The target is an HdeA/HdeB family protein from Hyphomicrobiales.

Target sequence: MRKLFWLVGISLVASTSVQAQVELKTYANADGYIDVQKLTCKQLVNTYQEDADFLGVWYSGWYNGLAKKHAINVPRVKENIHQVIVYCKANNDKTIIQAIDAILKSEKKK

Starting antibody Fv: VH: QITLKESGPTLVKPTQTLTLTCTVSGFSWYFYLDNWIRQPPGKALEWLGVIILSTDDDYNAAFMSRLTITKDNSKNQVVLTMNNMDPVDTATYYCARLVFPFPGEIEDYWGQGTLVTVSS VL: DIQMTQSPSSLSASVGDRVTITCKASQDIIDGLAWYQQKPGKAPKLLIYDATKLQTGVPDRFSGSGYGTDFTFTISSLQPEDIATYFCQQGVVFPDTFGQGTKLEIK

Backbone model:
């Protein structure tokens, strides 16, 4: 089992990947409220996948509401949520809003 | 505390390009919109366009052919570029930021305004 | 574009009077109407958003009502510091559009 050189390119990622998932309600105050504007990428990647997807959909709704859009492209929204989660795995110290901004900026190549 | 300040005042000749810089202090991680709005002397406010966060922009169709709004996050600046200026574009130009400090609450912050004069 | 029509264009009233300004949208904007106050040489100040919601720090003598296309702005008891021009604005559909304004003077 000495294929260590195969892991050198990504070798240190696996050492931190095994961690207990955190329920979304753990980030809430005593009244059950989360200020979604302050949630971090670390919190997003440490919660259950269902909760991460729930948050992604919530942010998508808010952003599109601010943009005065009443329709969504379903495959694009799902891909954007996935990309935000991937970005957050590499950028734990960012907020989720910063991650969304980064993903949307990288898509807009006009 | 969020504060906004437009560059200027500016004197521009007809056909030249206007560039206005809005400097935002009191950095925030909230969802926000940055607007450019102008007011010709003695007339109503005219909405020019918006940029949402740093990249998603939308423009008033009357101006969209000559208008660009960009954001430089490294300097906390929102930049308006308007080509082919005409004397009718003489106005006070405002930058304004809309923020959401708490669910169901809205605050907006306006710069003091900057006079742009287009003289032939 | 959605046109916003204000009435009256100017208004003169005494301190303590009830003042009413109306705004009509050319299309249904639900409750997506804001009211702004602008004093000479100053940027506009948001008073009311979503037709009826008072902005934080705005005195409760200011109020708004309406839904759809017909909206009303009221000052329940006019104060000397209320001399300004008042604008309605729709924010439902881009481009955002403003009423022509109502200039309020005190006698």
């Amino acid at each position: 089992m000495r294929k260590l050189f195969w892991l050198v390119g990504i070798s240190l990622v696996a050492s931190t990947s095994v961690q207990a998932q955190v329920e979304l309600k753990t980030y809430a105050n005593a009244d059950g409220y989360i200020d979604v504007q302050k949630l971090t990428c670390k919190q997003l990647v440490n919660t259950y996948q269902e909760d991460a997807d729930f948050l992604g959909v919530w942010y998508s709704g808010w952003y599109n509401g601010l943009a005065k859009k009443h329709a969504i492209n379903v495959p694009r929204v799902k891909e954007n949520i996935h990309q935000v989660i991937v970005y957050c795995k590499a950028n734990n110290d960012k907020t989720i809003i910063q991650a969304i901004d980064a993903i949307l900026k990288s898509e807009k190549k006009k | 505390q969020i504060t906004l300040k437009e560059s200027g005042p500016t004197l521009v000749k007809p056909t030249q390009t206007l560039t206005l810089t809005c400097t935002v202090s009191g950095f925030s991680w909230y969802f926000y919109l940055d607007n450019w709005i102008r007011q010709p002397p003695g007339k109503a406010l005219e909405w020019l366009g918006v940029i949402i966060l740093s990249t998603d922009d939308d423009y008033n169709a009357a101006f969209m052919s000559r208008l660009t709004i960009t954001k430089d996050n490294s300097k906390n600046q929102v930049v308006l570029t308007m080509n082919n200026m005409d004397p009718v574009d003489t106005a006070t130009y405002y930058c304004a930021r809309l923020v959401f400090p708490f669910p169901g609450e809205i605050e907006d912050y306006w710069g003091q305004g900057t006079l742009v004069t287009v003289s032939s | 574009d959605i046109q916003m029509t204000q009435s009256p264009s100017s208004l003169s009233a005494s301190v303590g009077d009830r003042v009413t300004i109306t705004c009509k949208a050319s299309q249904d904007i639900i409750d997506g109407l804001a009211w702004y106050q602008q004093k000479p040489g100053k940027a506009p100040k948001l008073l009311i958003y979503d037709a009826t919601k008072l902005q934080t720090g705005v005195p409760d003598r200011f109020s708004g009502s309406g839904y759809g296309t017909d909206f009303t702005f009221t000052i329940s008891s006019l104060q000397p510091e209320d001399i300004a021009t008042y604008f309605c604005q729709q924010g439902v559909v881009f481009p955002d559009t403003f009423g022509q304004g109502t200039k309020l003077e005190i006698k």

All structures and binding effects here are computed, and would need experiments to confirm them.

The first trial pairs H:D57K with L:F94Y, and is predicted to bind far worse. (H: and L: mark the heavy and light chains, each numbered sequentially; target residues have no prefix.) In the parent sequence, the best design so far, H:Asp57 forms a salt bridge with Lys108, while L:Phe94 rests against Ala67 and Lys68. The variant has no reliable pose, but placing a positive charge near Lys108 plausibly turns attraction into repulsion.

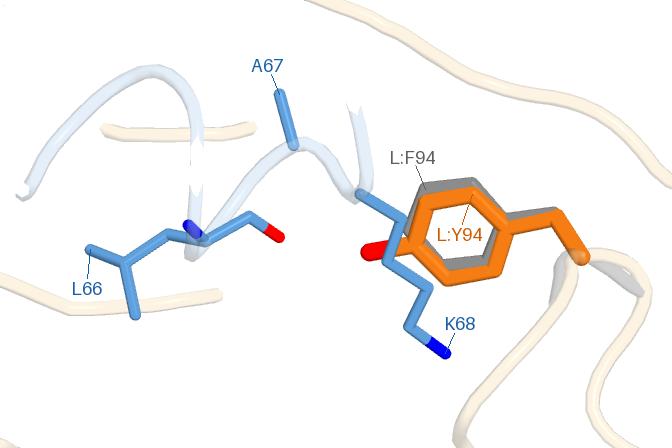
L:F94Y is overlaid on the parent pose near Leu66, Ala67 and Lys68, with the old side chain gray, the new one orange and target residues blue. In every panel, a dashed line is a polar contact in that particular model; some don't hold up in repeat predictions, and the text doesn't count them.

Combining H:L33Y with H:I52L is expected to reduce affinity sharply. H:Leu33 originally just grazes Leu66, and H:Ile52 sits against Tyr63 and Ala67. A bulky ring or a differently branched side chain might disturb this fit, though the new complex is too uncertain to tell.

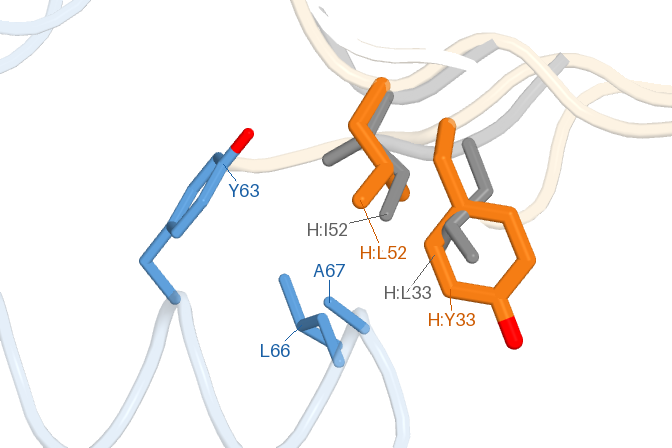
H:I52L and H:L33Y are overlaid on the parent pose beside Tyr63, Leu66 and Ala67.

Next come H:L53G and L:V92L, which are predicted to impair binding severely. H:Leu53 nestles against Tyr63, Ile97 and Asp101, whereas L:Val92 only brushes Lys68. No dependable pose emerges, but glycine removes a packing side chain and may also loosen the CDR-H2 loop.

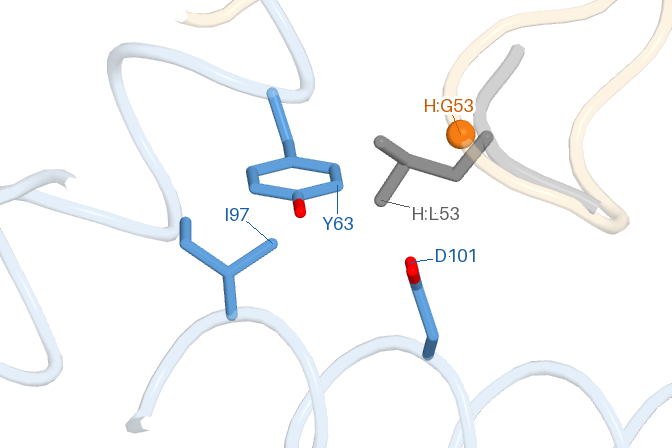
H:L53G is shown with Tyr63, Ile97 and Asp101.

With H:W29D and H:T55V, the antibody is predicted to bind better. H:Trp29 lay against Gln98; H:Asp29 instead meets Lys38, whose positive charge may suit it. H:Thr55 touched Lys105 and made a backbone hydrogen bond with Lys108, while the similarly sized but nonpolar H:Val55 lies against Leu104 and Lys108. Nearby, H:Asp56 loses its Tyr63 contacts and H:Asp57 leaves Lys108 for Ala67. Either edit could be responsible for the gain, and both enter the parent sequence.

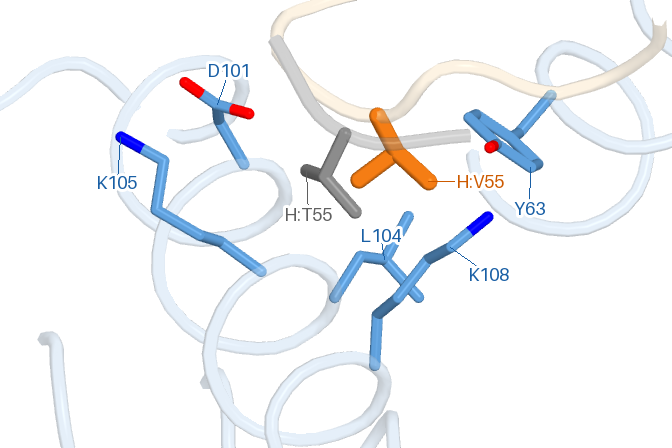
H:T55V appears among Tyr63, Asp101, Leu104, Lys105 and Lys108.

The trio H:S28T, H:D57E and L:G91A is expected to enhance affinity. H:Asp57, by now touching Ala67 and paired with Lys69, becomes a longer glutamate that forms a salt bridge with Lys108. H:Thr28 gives up serine's faint contact with Lys38, and L:Ala91 keeps glycine's backbone hydrogen bond with Lys68. Elsewhere, H:Tyr30 gains a hydrogen bond to Asp35, H:Phe31 reaches Tyr63, and H:Val55 gains a backbone bond with Lys108, although H:Asp56 loses a salt bridge to that lysine. The benefit may be spread over these adjustments. All three edits are kept.

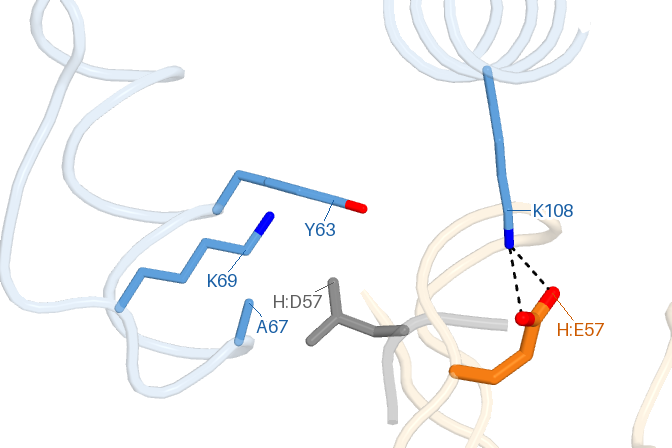
H:D57E is shown with Tyr63, Ala67, Lys69 and Lys108.

A variant carrying H:I52F and H:F100R is predicted to bind much worse. H:Phe52 retains isoleucine's partners, Tyr63 and Ala67. H:Arg100, however, only skims Trp62 and Leu66, where phenylalanine sat closely, and the backbone hydrogen bond with Gln37 disappears. A charged side chain is probably a poor match for that nonpolar patch. CDR-H1 also loses contacts with Asp35 and Lys38.

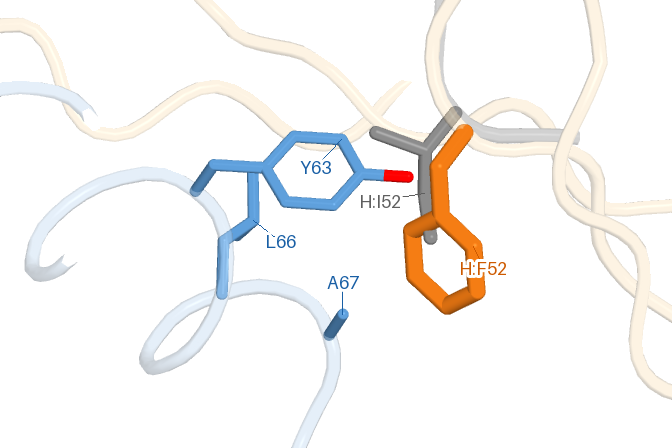
H:I52F sits beside Tyr63, Leu66 and Ala67.

Together, H:F31L and H:I52W are expected to reduce affinity greatly. H:Phe31 normally fits among Tyr59, Trp62, Tyr63, Leu66 and Ile97, a largely aromatic setting well suited to a ring. Leucine may underfill it, and tryptophan may crowd the space H:Ile52 occupies by Tyr63 and Ala67. Without a trustworthy pose, both ideas remain inferences.

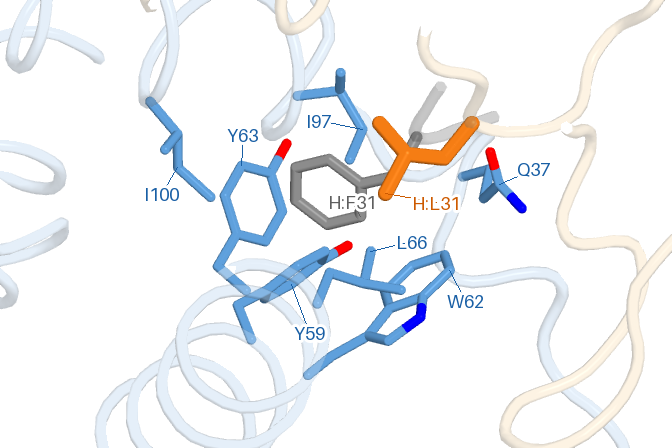
H:F31L is surrounded by Gln37, Tyr59, Trp62, Tyr63, Leu66, Ile97 and Ile100.

The next trial introduces H:S54G, H:F100L and L:V92A, and is predicted to impair binding heavily. Glycine removes the hydroxyl that H:Ser54 offers Asp101, leucine replaces the ring lying on Trp62 and Leu66, and alanine trims a residue that hardly reaches Lys68. The first two look costlier, but the variant cannot be placed with confidence.

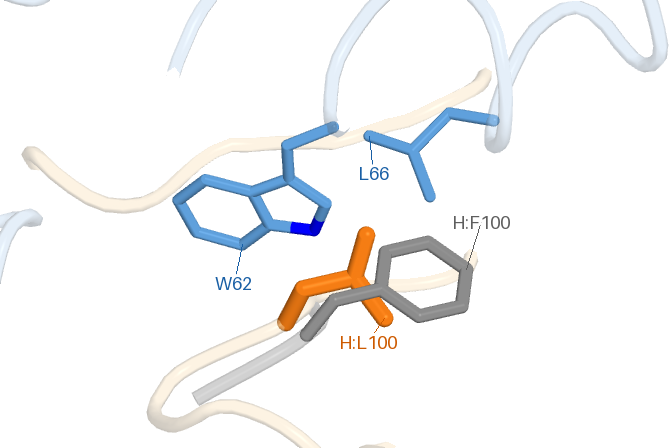
H:F100L is shown with Trp62 and Leu66.

After H:P103F and L:A91G, the design is predicted to bind worse. H:Pro103 leans on Trp62, while its replacement contacts Asp35, an acidic partner with less to offer a nonpolar ring. The bond with Lys68 survives at L:Gly91, but backbone hydrogen bonds between H:Lys71 and Lys105 and between H:Pro101 and Gln37 are lost. Proline's rigidity may help hold CDR-H3 in shape. The parent sequence stands.

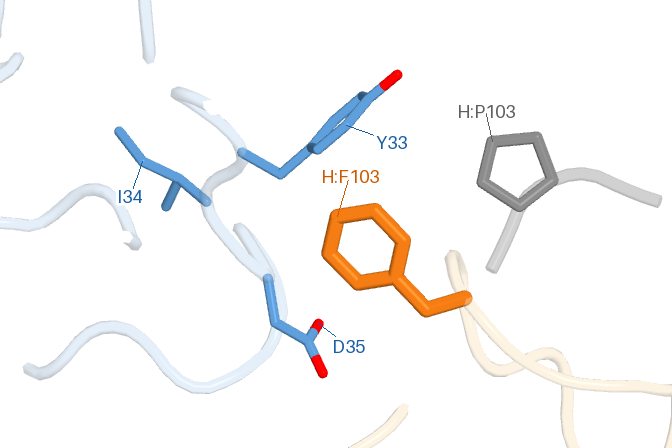
H:P103F appears near Tyr33, Ile34 and Asp35, with the old binder overlaid on the new pose.

Two glutamine edits, H:E57Q and L:A91Q, are predicted to improve binding. The salt bridge from H:Glu57 to Lys108 becomes a hydrogen bond, and L:Gln91 preserves the backbone bond with Lys68. H:Tyr30 loses its hydrogen bond to Asp35. A neutral amide is generally cheaper to pull out of water than a charged group, but the contacts themselves do not explain the gain. Both edits carry forward.

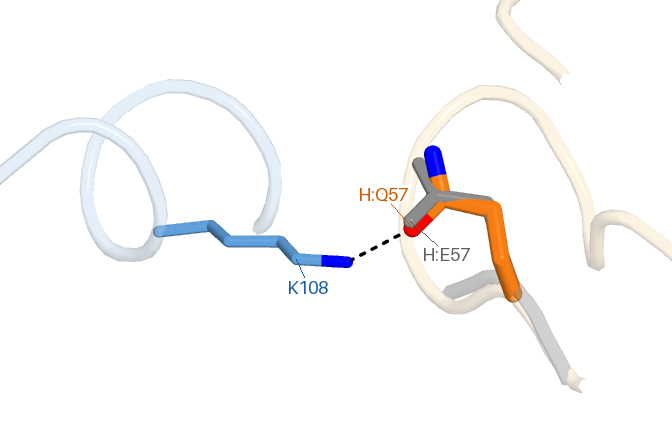
H:E57Q is shown beside Lys108.

H:L33V, H:Q57D and L:V92L, taken together, are expected to reduce affinity. H:Val33 makes firmer contact with Leu66 than leucine did, and L:Leu92 remains at the fringe of Lys68. H:Asp57 trades the Lys108 hydrogen bond for contact with Ala67 and a salt bridge with Lys69, while H:Phe27 parts from Gln98. A longer side chain may reach Lys108 more comfortably, although the accompanying edits leave the cause open.

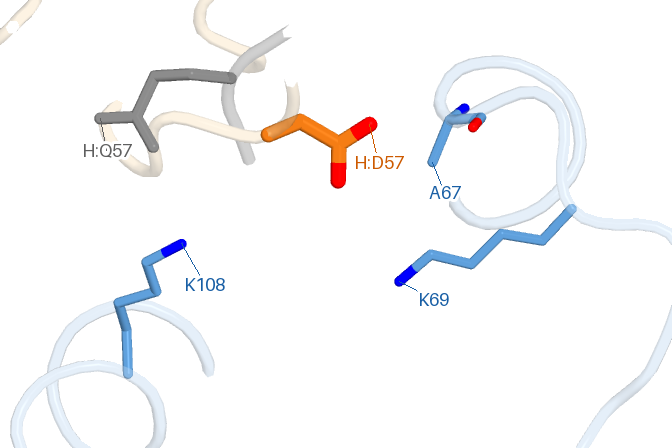
H:Q57D appears with Ala67, Lys69 and Lys108.

The pair H:S54T and H:D56N is predicted to bind far worse than the parent sequence. H:Thr54 keeps serine's hydrogen bonds with Asp101, but presses against that residue instead of Lys105. H:Asn56 still engages Tyr63, yet lacks the charge for the Lys69 salt bridge. Framework hydrogen bonds from H:Lys71 to Lys105 and H:Asn73 to Asp101 vanish too. The added methyl, the missing charge or both could be to blame.

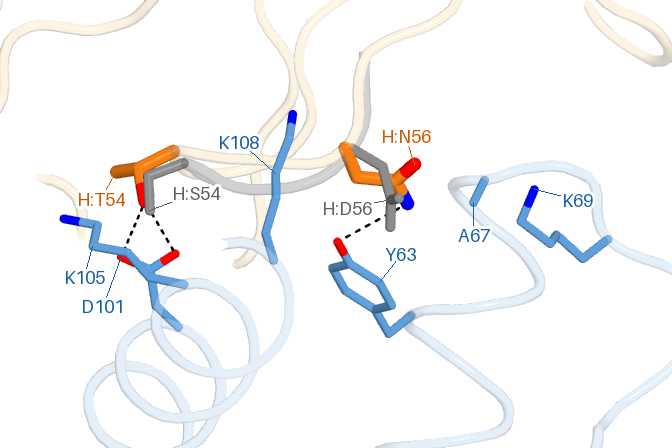
H:D56N and H:S54T are shown with Tyr63, Ala67, Lys69, Asp101, Lys105 and Lys108.

Making H:D58E and H:F102P is predicted to leave binding about the same. Neither H:Asp58 nor H:Glu58 holds a steady target contact. H:Pro102 settles against Asp35, where phenylalanine only brushed Asp35 and Trp62. H:Tyr30 regains its Asp35 hydrogen bond and H:Phe31 adds packing with Gln37, but the extra contacts bring no clear advantage, and neither edit is kept.

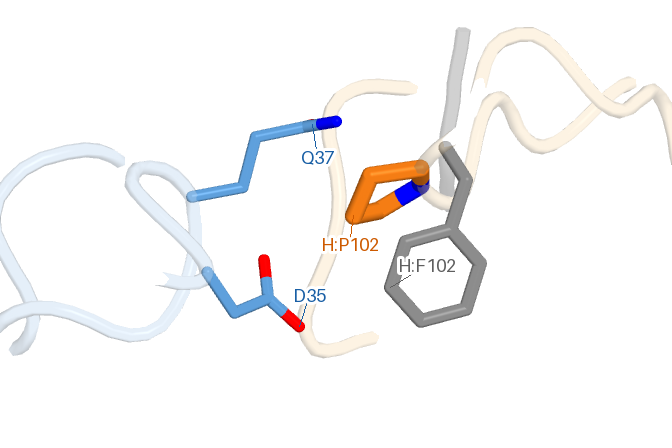
H:F102P lies near Asp35 and Gln37.

H:L53I with H:S54N is expected to reduce affinity steeply. The original leucine fits against Tyr63, Ile97 and Asp101, and the serine bonds to Asp101 while touching Lys105. The variant's pose is uncertain, but branching closer to the backbone and enlarging the neighbouring residue could each upset a snug fit.

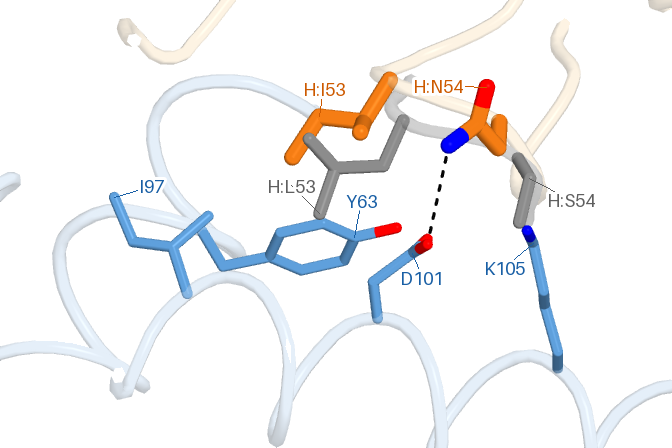
H:L53I and H:S54N appear with Tyr63, Ile97, Asp101 and Lys105.

A trial of H:F102Y, L:V92T and L:F94V is predicted to impair binding. H:Tyr102 and L:Thr92 make only glancing contacts, like their predecessors. L:Val94 loses the ring's contact with Ala67 and scarcely reaches Lys68, suggesting that it is too short for this spot.

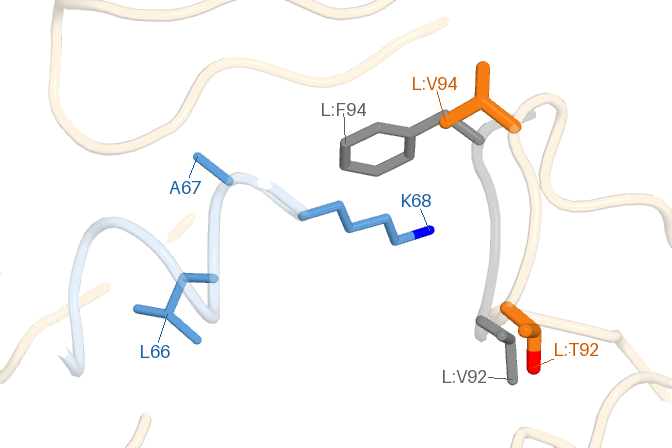
L:F94V and L:V92T are shown with Leu66, Ala67 and Lys68.

The best design overall is the one from the two-glutamine trial, differing from the start by H:S28T, H:W29D, H:T55V, H:D57Q and L:G91Q. It is predicted to bind far better than the starting antibody, with moderate confidence in its modelled interface.

Final sequence: VH: QITLKESGPTLVKPTQTLTLTCTVSGFTDYFYLDNWIRQPPGKALEWLGVIILSVDQDYNAAFMSRLTITKDNSKNQVVLTMNNMDPVDTATYYCARLVFPFPGEIEDYWGQGTLVTVSS VL: DIQMTQSPSSLSASVGDRVTITCKASQDIIDGLAWYQQKPGKAPKLLIYDATKLQTGVPDRFSGSGYGTDFTFTISSLQPEDIATYFCQQQVVFPDTFGQGTKLEIK

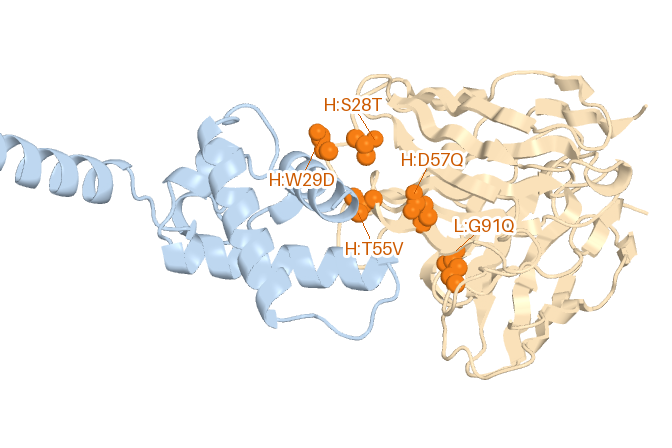
The final complex shows the target in pale blue and the binder in pale orange, with side chains that differ from the start as orange spheres.

For this target, the predictions favor a nonpolar core over Trp62, Tyr63, Leu66 and Ile97, built from aromatic rings at H:Phe31 and H:Phe100, aliphatic side chains at H:Ile52 and H:Leu53, and the compact H:Pro103. Around it they favor a small hydroxyl at H:Ser54 for Asp101, acids at H:Asp56 and L:Asp96 for Lys69 and Lys68 respectively, and a ring at L:Phe94 against Ala67 and Lys68.

The predicted gains come at the edges, with an acid at H:29 near Lys38, a small nonpolar residue at H:55 by Leu104, and a long polar side chain at H:57 reaching Lys108. L:91 keeps its backbone bond as glycine, alanine or glutamine. Because every trial combines edits, these individual preferences remain inferences. On that basis, the predictions argue against a positive charge at H:57 or H:100, against resizing or rebranching the core side chains, and against even modest changes to the polar contacts at H:Ser54 and H:Asp56.